# Antibody Fv design against an Enterococcus integron-associated effector binding protein domain-containing protein

Target sequence (residues written without a prefix): MSFNIEHLDNEVITGKQYKFAIPKTPEDFAEVNNQKLEILPTEKKSIRAIIINDPDESNGTYKYFVEDSEGNRTFTLQTGDYAVFTGPWETLADIDNFIGASYGELYQSPEYEIGGTNNIQLLDFENKKIILKLPAVSK

Starting Fv (heavy chain H: and light chain L:, each numbered sequentially): VH: EVQLVQSGAEVKKPGESLKISCKGSGYTFTSYEIGWVRQMPGKGLEWMGIILPDVGHTRYSPSFQGQVTISADKSITTAYLQWSSLKASDTAMYYCARYNEDRGLDYWGQGTLVTVSS VL: DIVMTQTPLSSPVTLGQPASISCRSSQSLKEYDGKNLLSWLQQRPGQPPRLLIYDASKRFSGVPDRFSGSGAGTDFTLKISRVEAEDVGVYYCMQYYKVPFTFGGGTKVEIK

Structure prediction before any mutation:
Amino acid sequence: MSFNIEHLDNEVITGKQYKFAIPKTPEDFAEVNNQKLEILPTEKKSIRAIIINDPDESNGTYKYFVEDSEGNRTFTLQTGDYAVFTGPWETLADIDNFIGASYGELYQSPEYEIGGTNNIQLLDFENKKIILKLPAVSK
Amino acid sequence: EVQLVQSGAEVKKPGESLKISCKGSGYTFTSYEIGWVRQMPGKGLEWMGIILPDVGHTRYSPSFQGQVTISADKSITTAYLQWSSLKASDTAMYYCARYNEDRGLDYWGQGTLVTVSS
Amino acid sequence: DIVMTQTPLSSPVTLGQPASISCRSSQSLKEYDGKNLLSWLQQRPGQPPRLLIYDASKRFSGVPDRFSGSGAGTDFTLKISRVEAEDVGVYYCMQYYKVPFTFGGGTKVEIK
Repeated sequence: MSFNIEHLDNEVITGKQYKFAIPKTPEDFAEVNNQKLEILPTEKKSIRAIIINDPDESNGTYKYFVEDSEGNRTFTLQTGDYAVFTGPWETLADIDNFIGASYGELYQSPEYEIGGTNNIQLLDFENKKIILKLPAVSK
Repeated sequence: EVQLVQSGAEVKKPGESLKISCKGSGYTFTSYEIGWVRQMPGKGLEWMGIILPDVGHTRYSPSFQGQVTISADKSITTAYLQWSSLKASDTAMYYCARYNEDRGLDYWGQGTLVTVSS
Repeated sequence: DIVMTQTPLSSPVTLGQPASISCRSSQSLKEYDGKNLLSWLQQRPGQPPRLLIYDASKRFSGVPDRFSGSGAGTDFTLKISRVEAEDVGVYYCMQYYKVPFTFGGGTKVEIK
């Protein structure tokens, strides 16, 4: 699996924010995925979601920000370079596996290292594709 | 000690332009959105729209889209509400308020009375 | 748009007696994490609104404990346990669940 680097400028997005337990076991991942199925607007063609990790405010949870023009919350995408990974999926478990593999690829890169804890997910429900953008900095 | 201080009352004629202000202090101005709320004489509250001053991102109530302009100047911690051509029906009290995602509109300005007489 | 319906329109109350104000939303205001994105505002005569209650039931800083909020989903209540003269004014519920944010029509509390 390979990745390209994309530079993103500051962007303010609006949306709805959810809180999920950080999964540790396969059963935990399945439970979180069941919760995600209840809130994801799968009738839409695609969505953008952000995983937000804040260990200072976390009690074993992370925030899941789903872009929505009517949402009550805002999130500011940080300016910087992102490693971009694209792949297919059929289930939310496939997405979990793809995310893990993508972080592994970035970790092994001779040119880049992981530059932050948040990640951007573009989920295409029509074509069953994910574009994952991980913060990256040059070594 | 969060404060929102609005500009003074205005008396205008139909067709004139107007820009009223809301100056925030006592908090990090760019970290919170500022909303504008209209209250017509003897009536309830109407949300007009909201701005994030850091980048100028705005969202309007459909009822006010195209009727007013919301803006901000973060260098002087000030938000604005602006009309290009006032109507008599714009006569109202206008409030600014700070939006907190967990509390709603938590701190309010004192209001700016706009009177548009025909 | 989320429609907010308040009752009663007017609530004349004897000093020291309780008041209860109802607010109903046209759709649930409950976030997935259990928060209810509804606030209560007080507007005293000639004054700007001020925040009393957020998250349906949490008192804002400086708000006396005679004010309490309850409810979830679509049905919410503000109670004043013992009305004082300074509580005269109009009370509004407001949803901040989704844009456009919307207010209830208001409830006038007055001393009879």

All structures and effects on binding here are computed, so they are presumably reasonable guesses but are not measurements.

1. Problem: What does H:E101S/L:Y96L do to the starting design? Solution: Predicted binding is much weaker, and the Fv has no reliable placement on the target. Originally, H:E101 forms a salt bridge with R73 and a hydrogen bond to the T74 backbone, while the L:Y96 backbone bonds to N72. Serine is short and uncharged, so losing the salt bridge is a plausible cause, though the leucine may also contribute. The starting Fv remains the working design.

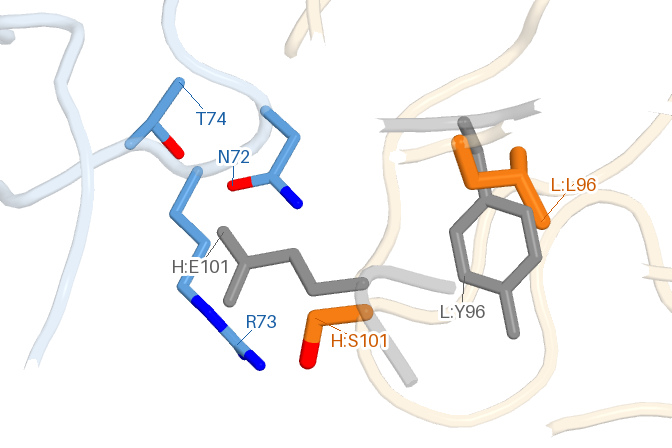
H:E101S/L:Y96L is shown beside N72, R73 and T74, with old side chains gray, new ones orange and target residues blue. Each close-up shows one of several predicted models, with close polar atoms joined by dashes; some don't hold up in repeat predictions, and the text doesn't count them.

2. Problem: How does H:L52F/H:D102P/L:Y32W/L:K98F fare? Solution: It is expected to hurt greatly and is dropped. In the working design, H:L52 rests against V12, L:Y32 lies among Y18, F20, Q35 and I39, and salt bridges join H:D102 to R73 and L:K98 to E70. No dependable complex emerges for the candidate, perhaps because it removes both of those binder charges while enlarging side chains that already touch the target.

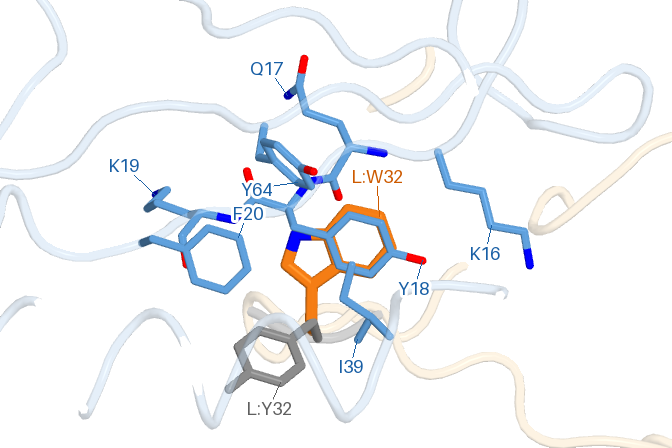
L:Y32W is laid onto the earlier pose, near K16, Y18, F20 and I39.

3. Problem: What follows from H:E33M/H:Y99K? Solution: Predicted affinity decreases sharply, leaving the binding geometry uncertain and the working design unchanged. H:E33 only grazes T74, but H:Y99 lies against N72 and hydrogen bonds to its backbone. A flexible, charged lysine probably replaces that ring poorly, although its effect cannot be separated from the methionine's.

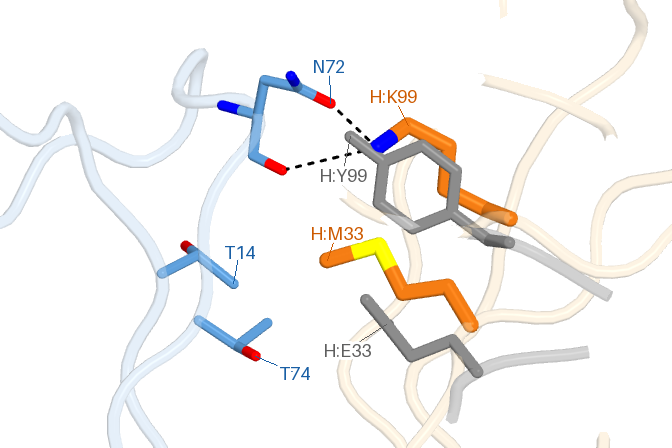
H:E33M/H:Y99K appears with T14, N72 and T74.

4. Problem: Does H:Y99N/L:F101W help or hurt? Solution: It is predicted to diminish binding greatly and is set aside. Both original rings press against N72, and the candidate shrinks one while enlarging the other. This may spoil the fit around N72, but the new complex is too uncertain to show how.

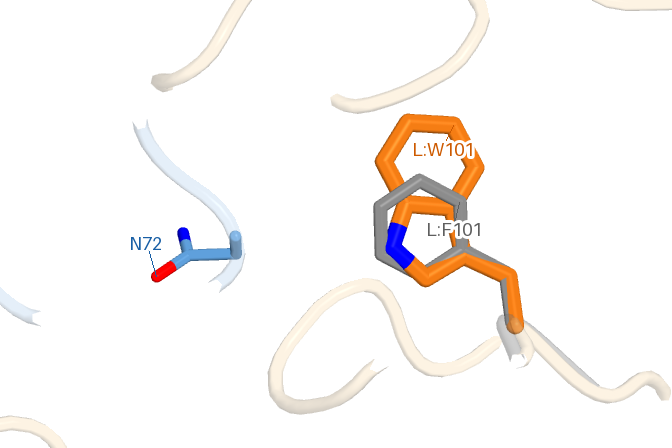
L:F101W is superimposed on the earlier pose beside N72.

5. Problem: What is the effect of L:Y97H/L:K98R? Solution: Predicted binding is stronger, and this candidate becomes the working design. Where L:Y97 only brushes K16 and N72, L:H97 hydrogen bonds to K16 through its backbone. L:R98 keeps the salt bridge to E70 and adds D68, plausibly because arginine's broad charged group can span neighboring carboxylates. Elsewhere, L:E31 switches from R73 to K16, L:Y32 trades F20 for E38, H:Y99 gains a hydrogen bond to N72, and H:E101 loses its bond to T74.

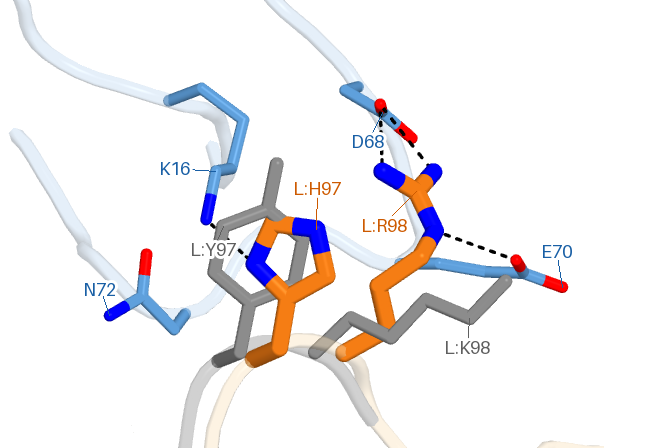
L:Y97H/L:K98R is drawn with K16, D68, E70 and N72.

6. Problem: How does L:Y32W/L:Y96N/L:H97D/L:R98A compare with the working design? Solution: Predicted binding is far weaker, with no trustworthy arrangement of the partners, so nothing is kept. Alanine cannot reproduce the salt bridges from L:R98 to D68 and E70, and L:D97 brings negative charge to a loop facing those acids. Charge mismatch is a reasonable suspect, along with crowding by tryptophan near Y18 and I39.

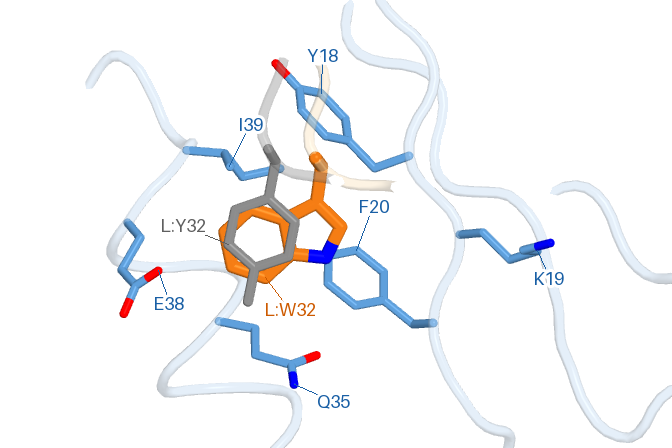
L:Y32W is shown with Y18, F20, Q35, E38 and I39.

7. Problem: What happens with H:H57F/L:Y32L? Solution: Predicted affinity increases, and both substitutions are carried forward. H:H57 touches only V12, whereas H:F57 covers V12, T14 and T74, strand residues whose methyl groups should suit a nonpolar ring. L:L32 keeps the tyrosine's contacts with Y18 and I39 and exchanges polar Q35 and E38 for F20. Better hydrophobic packing at either or both sites seems to outweigh the loss of the salt bridge between H:D102 and R73.

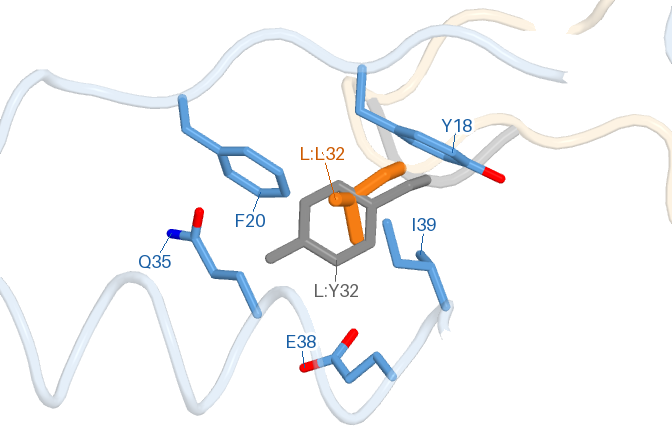
L:Y32L appears among Y18, F20, Q35, E38 and I39.

8. Problem: Which way does H:S31E/L:V99M move the prediction? Solution: It is expected to hurt, so the working design stands. Neither H:S31 nor H:E31 makes lasting contact with the target. L:M99 preserves the backbone-to-backbone hydrogen bond with E70 but lacks valine's packing there, and H:Y99 loses a hydrogen bond to N72. These losses along the target loop may account for the decline.

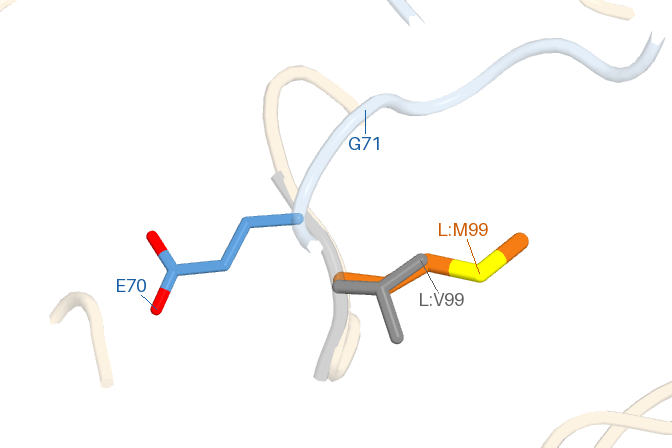
L:V99M is shown next to E70 and G71.

9. Problem: What comes of H:E33A/H:R103I/L:H97L/L:R98K? Solution: Predicted affinity decreases steeply, and the candidate is discarded. The heavy-chain positions have little or no target contact before or after. L:L97 loses histidine's backbone and side-chain hydrogen bonds to K16, while L:K98 loses the salt bridges to D68 and E70 and sits near the similarly charged K16. L:E31 also releases K16. Several heavy-chain contacts are gained or lost, but the disrupted polar network around K16 is the likelier explanation.

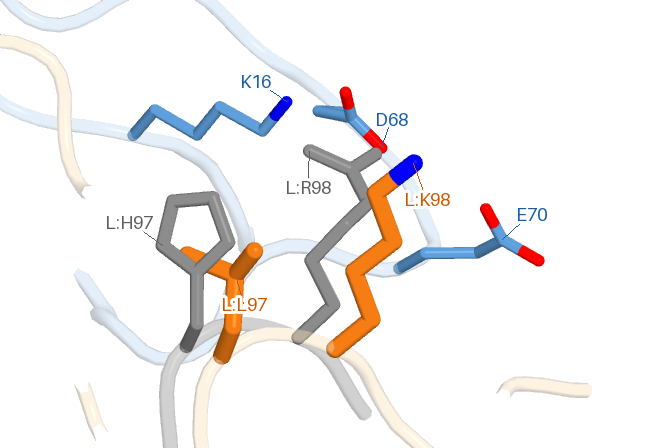
L:H97L/L:R98K is drawn beside K16, D68 and E70.

10. Problem: What does L:H97R/L:V99G do? Solution: It is predicted to diminish binding severely and is not retained. No credible bound structure results, so only the old contacts offer clues. Arginine puts a positive charge where histidine bonds to K16, inviting repulsion, and glycine removes valine's packing against E70 and may loosen the loop.

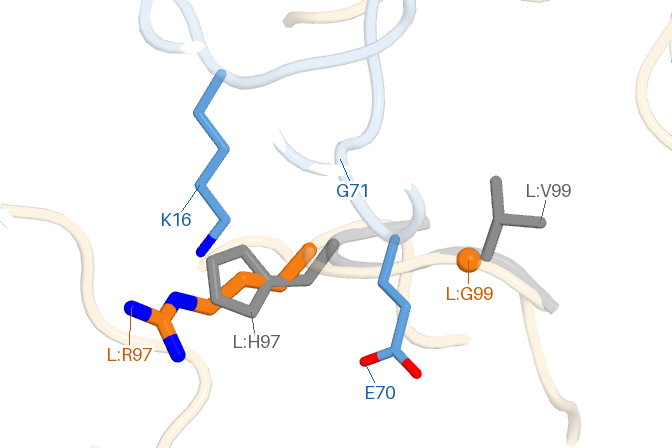
L:H97R/L:V99G appears with K16, E70 and G71.

11. Problem: How does H:E33Q/L:L37K/L:Y96D/L:F101M turn out? Solution: Predicted binding is much weaker, the Fv's position is unresolved, and the working design stays. Beforehand, H:E33 skims T74, L:L37 skims K16 and N72, and L:Y96 and L:F101 both engage N72. Placing lysine near K16 and removing the rings around N72 could each be costly.

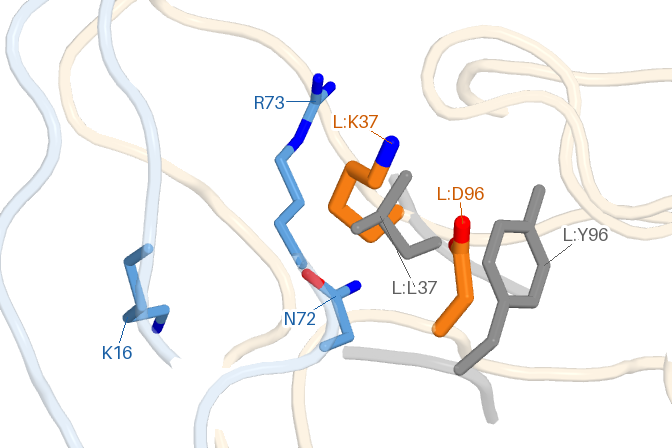
L:L37K/L:Y96D is shown with K16, N72 and R73.

12. Problem: What results from L:K30Q/L:K35T/L:V99M/L:F101L? Solution: The set is predicted to boost binding and joins the working design. L:M99 keeps the backbone bond to E70 and now leans against N72, a contact given up at L:101. R73 changes its salt-bridge partner from H:E101 to H:D102, and H:Y99 loses a hydrogen bond to N72. Since L:V99M also occurs in candidate 8, where predicted binding is weaker, the accompanying substitutions seem to matter: perhaps the smaller L:L101 makes room for methionine. L:30 and L:35 have no persistent target contacts before or after, so contacts do not explain any part they play.

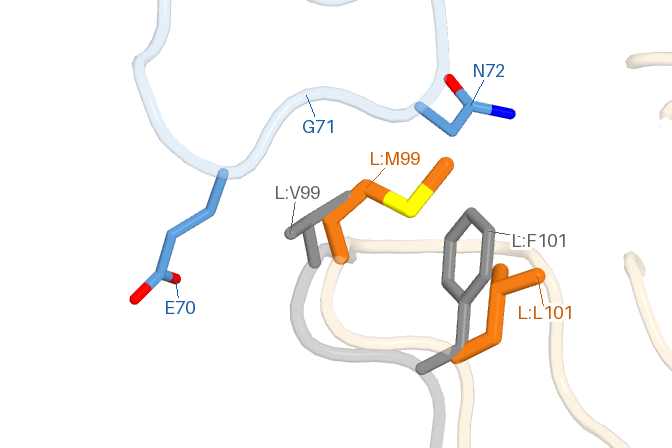
L:V99M/L:F101L is drawn with E70, G71 and N72.

13. Problem: Does H:D102W/L:H97L help or hurt? Solution: It is expected to hurt badly and is rejected, with no convincing placement on the target. Tryptophan cannot replace the salt bridge from H:D102 to R73, and leucine has no polar side-chain atom to bond with K16. The candidate probably suffers from removing partners for both basic residues.

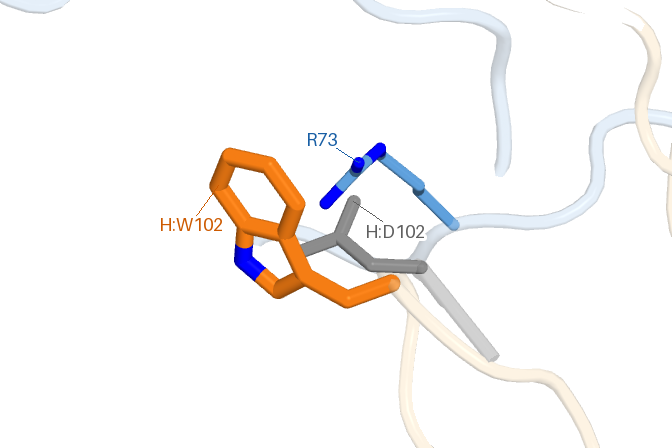
H:D102W is laid onto the earlier pose next to R73.

14. Problem: What is the outcome of H:R59G/L:L32F/L:Y96E/L:R98Y? Solution: Predicted affinity decreases greatly, and none of these substitutions is kept. In the working design, H:R59 lies against T14 and bonds to the G71 backbone, L:L32 nestles among Y18, F20, E38 and I39, L:Y96 bonds to N72, and L:R98 pairs with D68 and E70. The new structure is too doubtful to interpret, but losing both arginines would plausibly release the target loop.

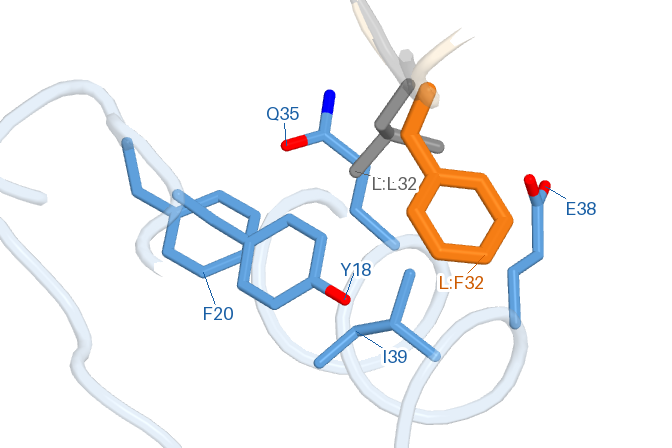
L:L32F is superimposed on the earlier pose among Y18, F20, Q35, E38 and I39.

15. Problem: How does L:H97L/L:M99V fare? Solution: Predicted binding is far weaker, so the working design is unchanged. L:L97 makes only glancing contacts and no hydrogen bonds to K16. L:V99 retains the backbone bond to E70 but lacks methionine's packing against N72. A restored salt bridge from H:E101 to R73 and added packing of L:R98 against E70 apparently fail to compensate.

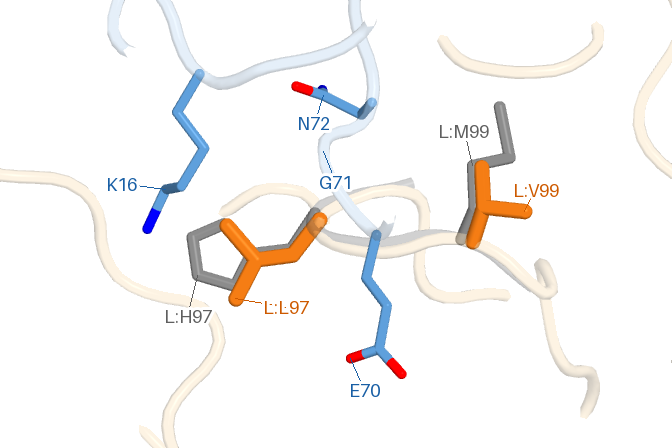
L:H97L/L:M99V appears beside K16, E70, G71 and N72.

16. Problem: What follows from H:Y99Q/L:L32Y/L:H97E/L:M99N? Solution: It is predicted to diminish binding greatly and is left behind. The Fv shifts on the target, with L:Y32 hydrogen bonding to K19 and E38, L:N99 to N72, and L:E97 to R73 in place of K16. H:E101 moves from R73 to Q17 and K63. Meanwhile, H:Q99 loses hold of N72, H:D102 of R73 and H:R59 of T14, and the backbone bond from L:99 to E70 disappears. The new polar contacts seem a poor exchange for the previous arrangement.

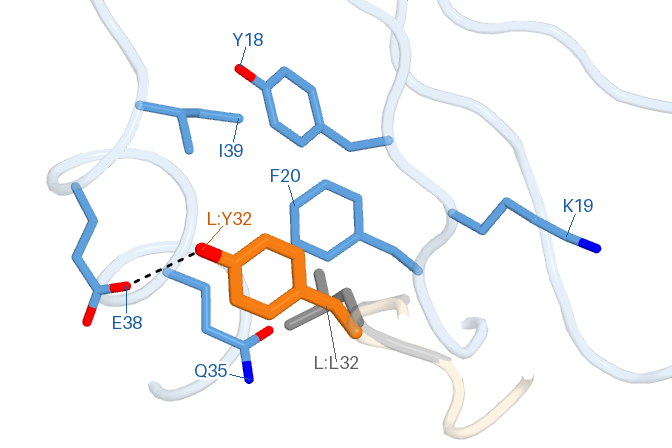
L:L32Y is shown near Y18, K19, F20, E38 and I39, with the old binder laid onto the new pose.

17. Problem: What does H:F57H/L:R98K do? Solution: Predicted affinity decreases, and the working design is retained. Both positions return to their starting residues. H:H57 touches V12 but no longer T14 or T74, and L:K98 merely brushes E70 and N72, without arginine's salt bridges. This suggests that simply keeping a ring at one site and a positive charge at the other is not enough, though the share of each is unknown.

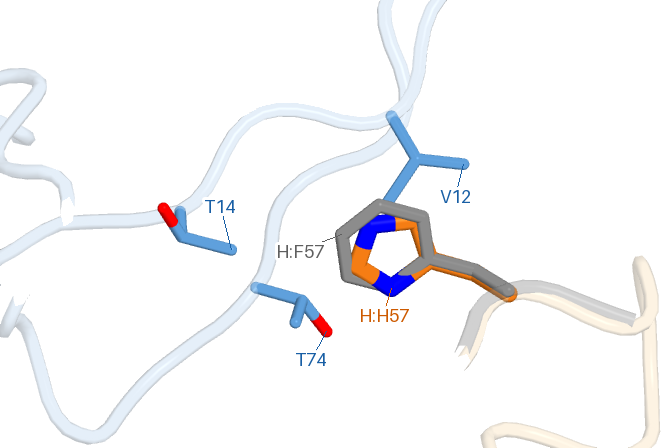
H:F57H is drawn with V12, T14 and T74.

The best design overall is candidate 12, whose predicted binding is much stronger than that of the starting Fv and whose interface is modelled with confidence. It carries H:H57F/L:K30Q/L:Y32L/L:K35T/L:Y97H/L:K98R/L:V99M/L:F101L.

Final sequence: VH: EVQLVQSGAEVKKPGESLKISCKGSGYTFTSYEIGWVRQMPGKGLEWMGIILPDVGFTRYSPSFQGQVTISADKSITTAYLQWSSLKASDTAMYYCARYNEDRGLDYWGQGTLVTVSS VL: DIVMTQTPLSSPVTLGQPASISCRSSQSLQELDGTNLLSWLQQRPGQPPRLLIYDASKRFSGVPDRFSGSGAGTDFTLKISRVEAEDVGVYYCMQYHRMPLTFGGGTKVEIK

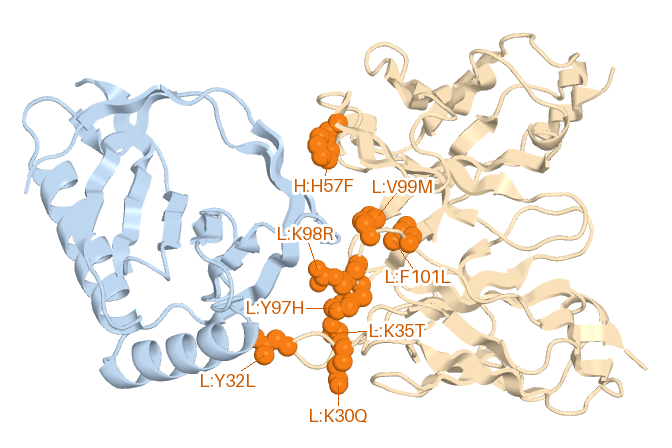
The whole final complex shows the target in pale blue and the binder in pale orange, with side chains that differ from the start as orange spheres.

Because every candidate changes several residues, the preferences of individual positions are inferences. The predictions favor a CDR-L3 that complements K16 and the target loop from D68 to N72. That means histidine at L:97 to hydrogen bond with K16, supported by acidic L:E31 in CDR-L1, and arginine at L:98 to bridge D68 and E70. The backbone of L:99 holds E70, and methionine there reaches N72 in the design that also has leucine at L:101. Tyrosines at L:96 and H:99 hydrogen bond with N72, while H:R59 links T14 and G71.

Around this polar core, the predictions favor nonpolar side chains: phenylalanine at H:57 over V12, T14 and T74, and leucine at L:32 against Y18, F20 and I39. They also favor keeping acidic H:E101 and H:D102 beside R73.

They disfavor replacing L:H97, L:R98, L:Y96 or H:Y99, since every candidate that does so has weaker predicted binding. Positive charge close to K16 and large aromatic rings at L:32 also look best avoided, though the evidence for both is entangled with other substitutions.